Interviewer: The target is the damage-inducible protein DinB from Bacillaceae: MKKSTHYKDYFLAHRLVTNELVEKIGNNHYNYKPTDTSMSAKELVVHMLTSFYQFVSAAAKRTPTPLHDENADINLTELAKLYTEESVKIIESLAEEDLDEIIDLTAVLGLKLPAEKIINLAIDHEINHKGNLFVYVRGMGHTDLPMFIRK

The starting nanobody, numbered sequentially along its chain, is: QVQLVESGGGLVQAGDSLTLSCAASGRTISDYIVGWFRQHPGKEREFVASINSSFGSTYYADSVKGRFTISRDDVKNMVYLQMNSLKPEDTAVYYCAASSLMTDLTNEENVKYWGQGTQVTVSS

A model of the two together, with the target as the first chain:
């Protein structure tokens, strides 16, 4: 199996859970915050979706093109679908040799990393914030929640 | 939408220090890489410094390394540029700039949001 297929499957194993949690966020809870200094639910979801897309774009040596207008009315479920599809396309575009290339992120992260490590960092970031998102949706009153990873 | 408002510009003498401030509103700066550009009279804007809000990493143009320090205050949603040992060559309009977190801000074309600019004038 290609490495790009492995990373796509690994990403989706977590993102599909993220997207299920996003579906539980009714429009009336987009502004929900567990604490006064937390991101709102909408801000957290948008951050997760856009940051993952930016990570995989960097790994693919692409400048991320905005996929949505921040000022438009946003349906988070539709946004999650869009960013998931576009991020998968980028991951699938990576050949084996692309994953070994050193990407210079000195001006961005203070590091130079193989593209493969950037993909791993993106997935780590998704997992970390998905853990936060579980707390948000539980705080909204949802108790019937999925397992943390999709088989 | 992020709005960026600069302050702290003014007229100073060579060798002086000055601190520029950039107040962000609309979203927290933790979602962005934030930085400063400057524009000399009749020239294109040039990159000065950036800070990645999530990773804390900073990056500086060679012409300001060792003299300028970029920092942030997440509680106040502020970014600062401390400018020491100012030279007449530092005279410019200074712009606060922001873009997506994984963006190389050294390329002006990648900037998503601009402030209005604040004038810094360094006399000899």
């Amino acid at each position: 199996m290609k490495k790009s297929t492995h990373y796509k499957d690994y990403f989706l194993a977590h993102r599909l859970v993220t997207n299920e949690l996003v579906e539980k966020i009714g429009n009336n809870h987009y502004n929900y915050k567990p604490t006064d200094t937390s991101m709102s639910a909408k801000e957290l979801v948008v951050h997760m979706l856009t940051s993952f897309y930016q990570f995989v774009s960097a790994a693919a040596k692409r400048t991320p093109t905005p996929l949505h207008d921040e000022n438009a009315d946003i349906n988070l479920t539709e946004l999650a679908k869009l960013y998931t599809e576009e991020s998968v396309k980028i991951i699938e575009s990576l050949a084996e040799e692309d994953l070994d290339e050193i990407i210079d992120l000195t001006a961005v992260l203070g590091l130079k990393l193989p593209a493969e490590k950037i993909i791993n960092l993106a997935i780590d970031h998704e997992i970390n914030h998905k853990g936060n998102l579980f707390v948000y949706v539980r705080g909204m009153g949802h108790t019937d929640l999925p397992m943390f990873i999709r088989k | 939408q992020v709005q960026l408002v600069e302050s702290g510009g003014g007229l100073v003498q060579a060798g002086d220090s000055l601190t520029l401030s950039c107040a962000a509103s609309g979203r927290t700066i933790s979602d962005y890489i934030v930085g400063w550009f400057r524009q000399h009279p009749g020239k294109e804007r040039e990159f000065v410094a950036s800070i990645n809000s999530s990773f804390g990493s900073t990056y500086y143009a060679d012409s300001v390394k060792g003299r300028f320090t970029i920092s942030r205050d997440d509680v106040k949603n502020m970014v600062y540029l401390q400018m020491n040992s100012l030279k007449p060559e530092d005279t410019a309009v200074y712009y606060c700039a922001a873009s997506s977190l994984m963006t190389d801000l050294t390329n002006e074309e990648n900037v998503k949001y601009w402030g209005q600019g604040t004038q810094v004038t360094v006399s000899s």

Every structure and outcome here is a computational prediction, with no assay behind it.

What happens with D31T, in the binder's CDR1?

Designer: It gives a large predicted gain over the start. The aspartate only grazes the target's M39 and H47, whereas threonine packs against both. A small, uncharged side chain with a methyl group probably suits that surface better than a carboxylate, which is costly to take out of water. This design becomes the incumbent, the one that new substitutions are made on and compared with.

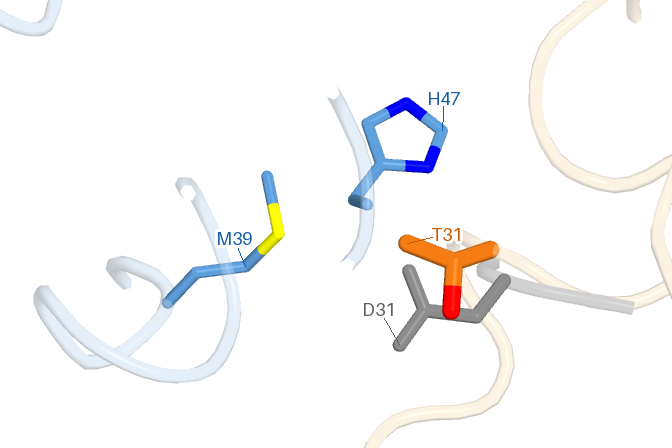
D31T beside the target's M39 and H47, with the old side chain in gray, the new one in orange and target residues in blue. Only one of the repeated predictions is pictured each time, with dashes for its possible hydrogen bonds; the description keeps to bonds found in a majority of the models.

Interviewer: What about Y59R, in CDR2?

Designer: Predicted affinity is much lower, so the incumbent stays. The tyrosine rests against the target's T106 and A107. With arginine, the complex cannot be placed with confidence, so there are no new contacts to interpret. A flexible, charged side chain may be a poor replacement for a flat ring on this uncharged patch.

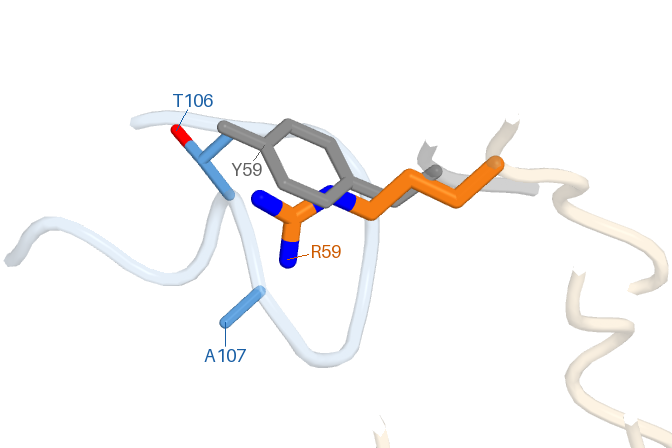
Y59R with the target's T106 and A107.

Interviewer: How does D104L in CDR3 fare?

Designer: Computed binding goes down sharply, and the substitution is dropped. The aspartate only brushes the target's A107 and V108, and the leucine design yields no reliable binding arrangement. Such light contact doesn't explain the loss, though the aspartate might help shape the binder's own loop.

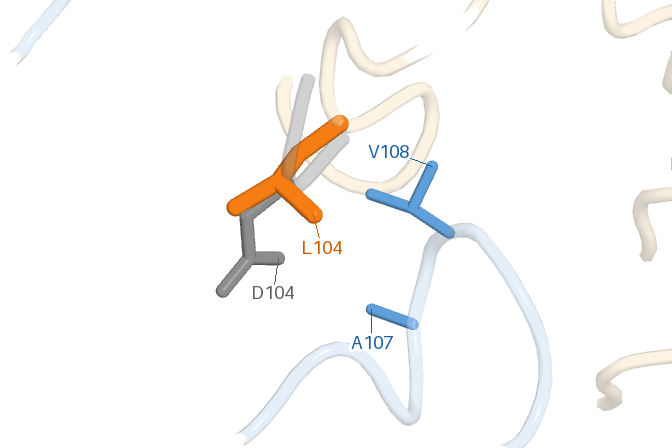
D104L with the target's A107 and V108.

Interviewer: And its neighbour, with T103S?

Designer: Predicted affinity is essentially unchanged. Threonine and serine both sit at the fringe of the target's V108, so the methyl group that is removed seems to do little there. The incumbent keeps its threonine.

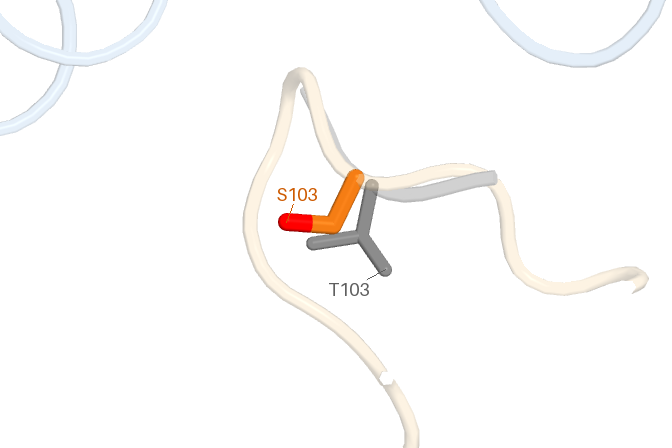
T103S, with no target residue near enough to be drawn.

Interviewer: What does Y59W do?

Designer: It is predicted to weaken binding greatly, and is not kept. Tryptophan still packs on the target's T106 but gives up the tyrosine's contact with A107. Elsewhere, the binder's S57 loses its hydrogen bond to the backbone of target V108, and the binder's R27 loses its salt bridge with target E70. The larger ring may shift how the whole nanobody sits, so being aromatic is apparently not enough.

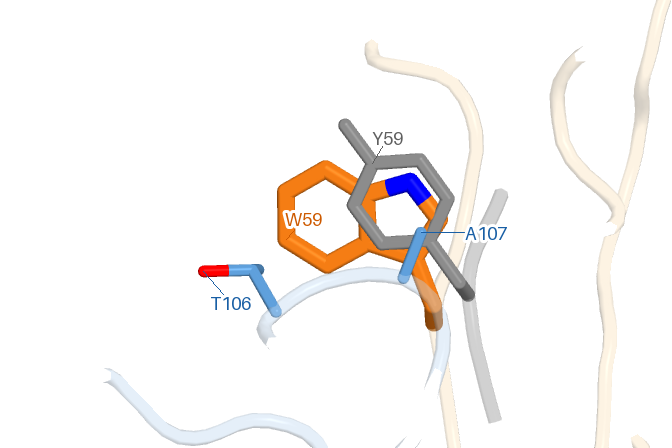
Y59W with the target's T106 and A107.

Interviewer: What about T106M, in the binder's CDR3?

Designer: That brings a large predicted loss, leaving the incumbent in place. The binder's residue 106 hardly reaches the target's A107, whether it is threonine or methionine. The contacts don't account for this result.

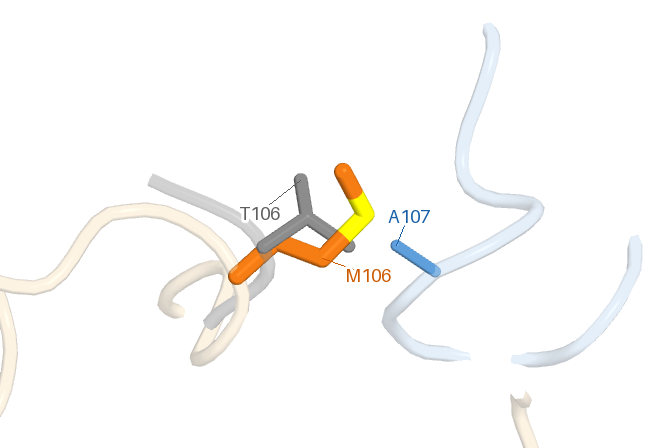
The binder's T106M with the target's A107.

Interviewer: How does S54E in CDR2 turn out?

Designer: The modelled interaction gets stronger, and this is the new incumbent. Serine makes only glancing contact with the target's H47. Glutamate reaches farther, hydrogen bonding to the target's H47, H125 and H129 and packing against H125. A carboxylate can accept hydrogen bonds from histidine rings, so length and chemistry both seem to suit this cluster. The binder's T28 also gains a hydrogen bond from its backbone to target E43.

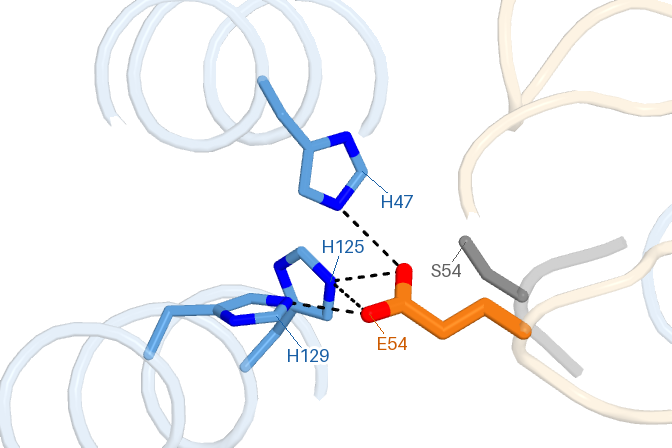
S54E with the target's H47, H125 and H129.

Interviewer: What happens with T31N+M102I, in CDR1 and CDR3?

Designer: Computed binding falls a long way, and neither is carried forward. Asparagine at 31 packs on the target's H47 and adds a hydrogen bond to it, but lets go of M39. Isoleucine at 102 keeps the methionine's backbone hydrogen bond to target Q54 and its packing on target Q54, F55 and V108, but misses L109.

More distant contacts go too: binder T28 with target E43, binder F55 with target L121, and the salt bridge from binder K112 to target E70. This design alone cannot tell us which substitution is responsible.

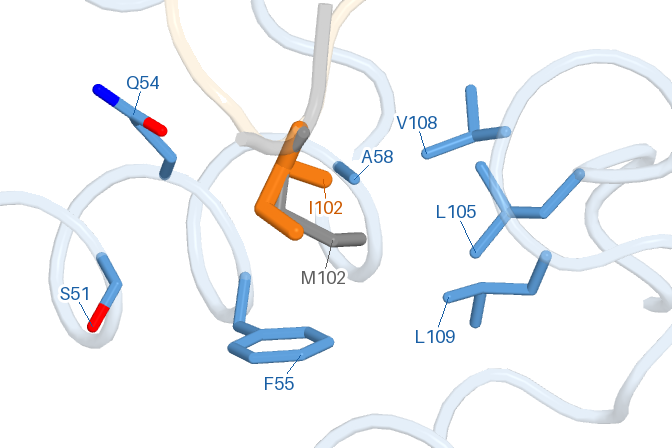
M102I with the target's S51, Q54, F55, A58, L105, V108 and L109.

Interviewer: And S100D, in CDR3?

Designer: The modelled interaction is about as strong as before. Serine hydrogen bonds to the target's Q54. Aspartate does the same and also packs against it, but puts a negative charge near the target's E70. The extra packing and the repulsion may cancel out. Serine stays in the incumbent.

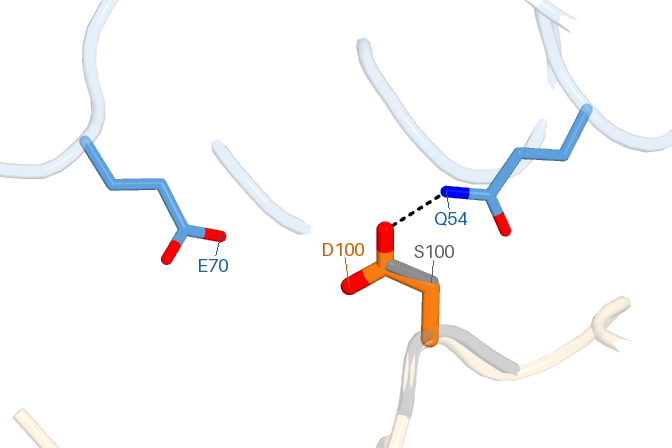
S100D with the target's Q54 and E70.

Interviewer: What does T28S+T31N do in CDR1?

Designer: Predicted affinity is far lower, so the pair is rejected. At 28, the backbone hydrogen bond to the target's E43 gives way to a faint touch. At 31, asparagine again hydrogen bonds to and packs on target H47 while losing M39. The new hydrogen bond is not enough to rescue the design.

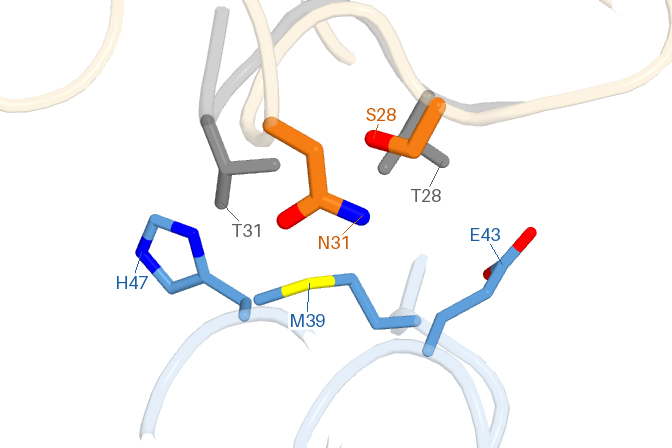
T28S+T31N with the target's M39, E43 and H47.

Interviewer: And T28S by itself?

Designer: Computed binding holds roughly level, and the incumbent is unchanged. Serine only skims the target's M39 and E43, and the backbone hydrogen bond to E43 is again absent, so that bond looks dispensable. This points to T31N as the likely cause of the predicted loss when the two are combined. Position 31 seems to favor threonine's compact, partly nonpolar shape over either aspartate or asparagine.

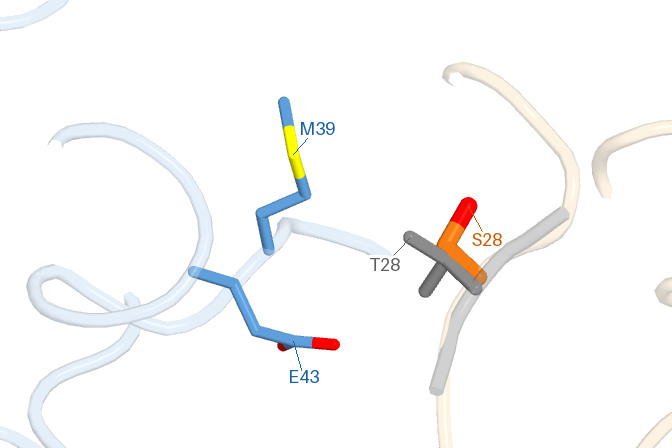
T28S with the target's M39 and E43.

Interviewer: How does M102N fare?

Designer: It is predicted to weaken binding, so methionine stays. Methionine lies across the target's Q54, F55, V108 and L109, with its backbone hydrogen bonded to Q54. Asparagine keeps only the packing on F55 and hydrogen bonds to target S51 instead. The binder's R27 gains a salt bridge with target E43, while its T28 loses the bond to E43 and its T31 comes off H47.

This largely hydrophobic patch probably suits a long, flexible, nonpolar side chain. Both asparagine and isoleucine fall short of the target's L109, although isoleucine appears only alongside another substitution.

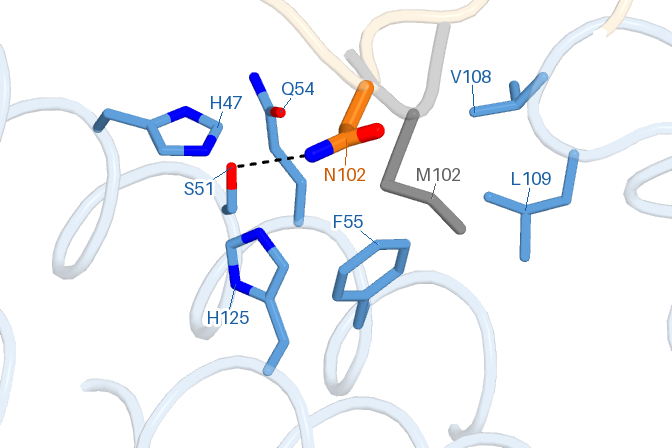
M102N with the target's H47, S51, Q54, F55, V108, L109 and H125.

Interviewer: What about F55W+Y59V, both in the binder's CDR2?

Designer: The modelled interaction gets much weaker, and the incumbent stands. Tryptophan at 55 keeps the phenylalanine's packing on the target's F55, L109 and L121 and adds H125. Valine at 59 holds target A107 but loses T106. The binder's R27 also gains a hydrogen bond to the backbone of target E70, and its D104 packs on A107.

Added contacts clearly don't guarantee a predicted gain. The earlier results at 59 make valine a suspect, but the two substitutions aren't separated here.

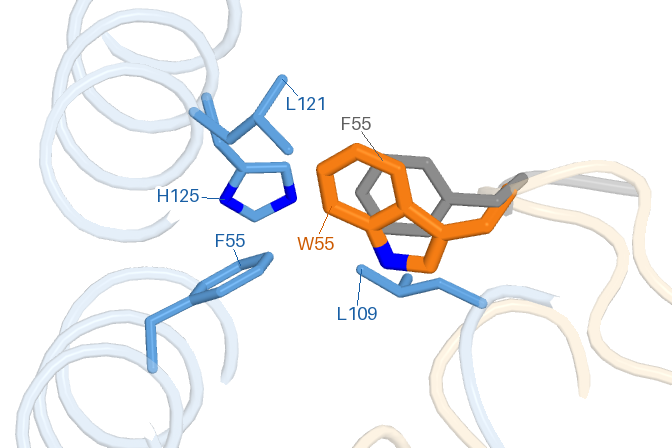
The binder's F55W with the target's F55, L109, L121 and H125.

Interviewer: How does Y32L+L101F turn out, in CDR1 and CDR3?

Designer: Predicted affinity is higher, and the incumbent takes both. Residue 32 has no lasting contact with the target as either tyrosine or leucine. Leucine at 101 lightly touches the target's H47, S51, Q54, F55, V108 and H125, whereas phenylalanine packs against H47, S51 and F55. The binder's T31 loses its packing on target M39, so that contact appears not to be essential.

The ring plausibly fills a space that leucine occupies loosely. Still, neither substitution appears alone, and Y32L could contribute through loop shape.

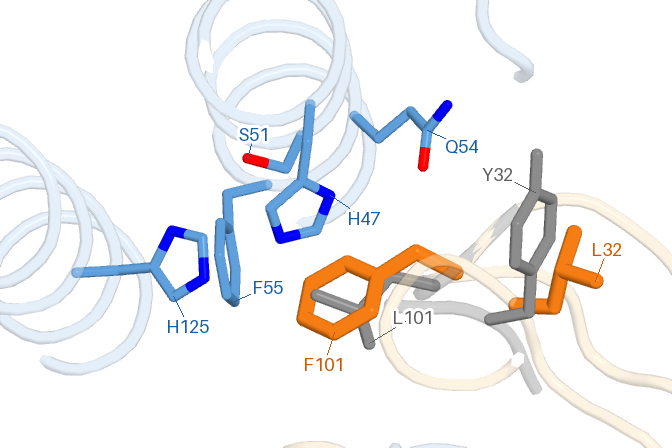
Y32L+L101F with the target's H47, S51, Q54, F55 and H125.

Interviewer: What happens with Y59V+Y113R, in CDR2 and CDR3?

Designer: Computed binding goes down, and neither is kept. Valine again packs on the target's A107 without T106. Y113 hydrogen bonds to target E70, but arginine finds no stable partner despite its complementary charge. The binder's N52 and S57 both lose their hydrogen bonds to the backbone of target V108.

In exchange, binder S57 bonds to the backbone of target L109, binder T31 regains M39, and binder D104 packs on A107. Either substitution could be behind the predicted loss.

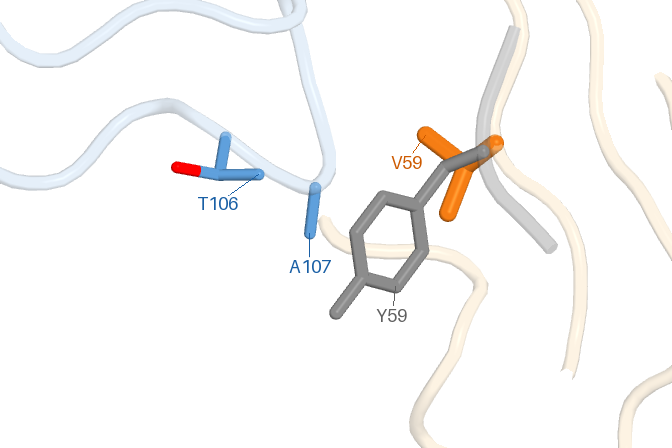
Y59V with the target's T106 and A107.

Interviewer: Which design is best overall?

Designer: The one carrying D31T+Y32L+S54E+L101F. Its predicted affinity is much higher than the start's, and its interface is modelled with confidence.

Its sequence is: QVQLVESGGGLVQAGDSLTLSCAASGRTISTLIVGWFRQHPGKEREFVASINSEFGSTYYADSVKGRFTISRDDVKNMVYLQMNSLKPEDTAVYYCAASSFMTDLTNEENVKYWGQGTQVTVSS

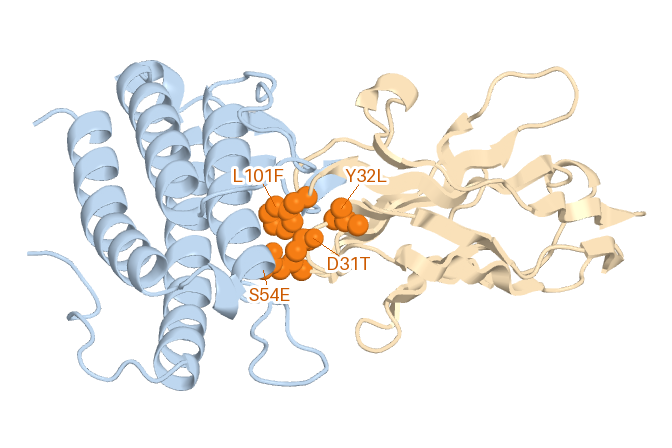
The whole final complex, with the target in pale blue, the binder in pale orange and side chains that differ from the start as orange spheres.

Interviewer: So what does this target want from a binder?

Designer: Around the target's histidines, the predictions favor a glutamate at binder position 54 to bond with H47, H125 and H129, and a threonine at 31 to pack on H47. Phenylalanine at 101 fits against target H47, S51 and F55, though its support comes from a pairing with Y32L.

The hydrophobic surface formed by the target's F55, L105, V108, L109 and L121 is covered by the binder's M102 and F55. Beside it, the predictions favor tyrosine at 59, lying on target T106 and A107, with binder N52 and S57 bonding to the backbone of V108. The best design also meets target E70 with salt bridges from R27 and K112 and a hydrogen bond from Y113.

The predictions argue against replacing Y59, since every design that does so loses computed binding, and against aspartate or asparagine at 31 and asparagine at 102. Serine is tolerated at 28 and 103, and aspartate at 100, with no predicted gain. The binder's D104 and T106 are best left alone: they hardly touch the target, yet the larger hydrophobic replacements there each bring a large predicted loss.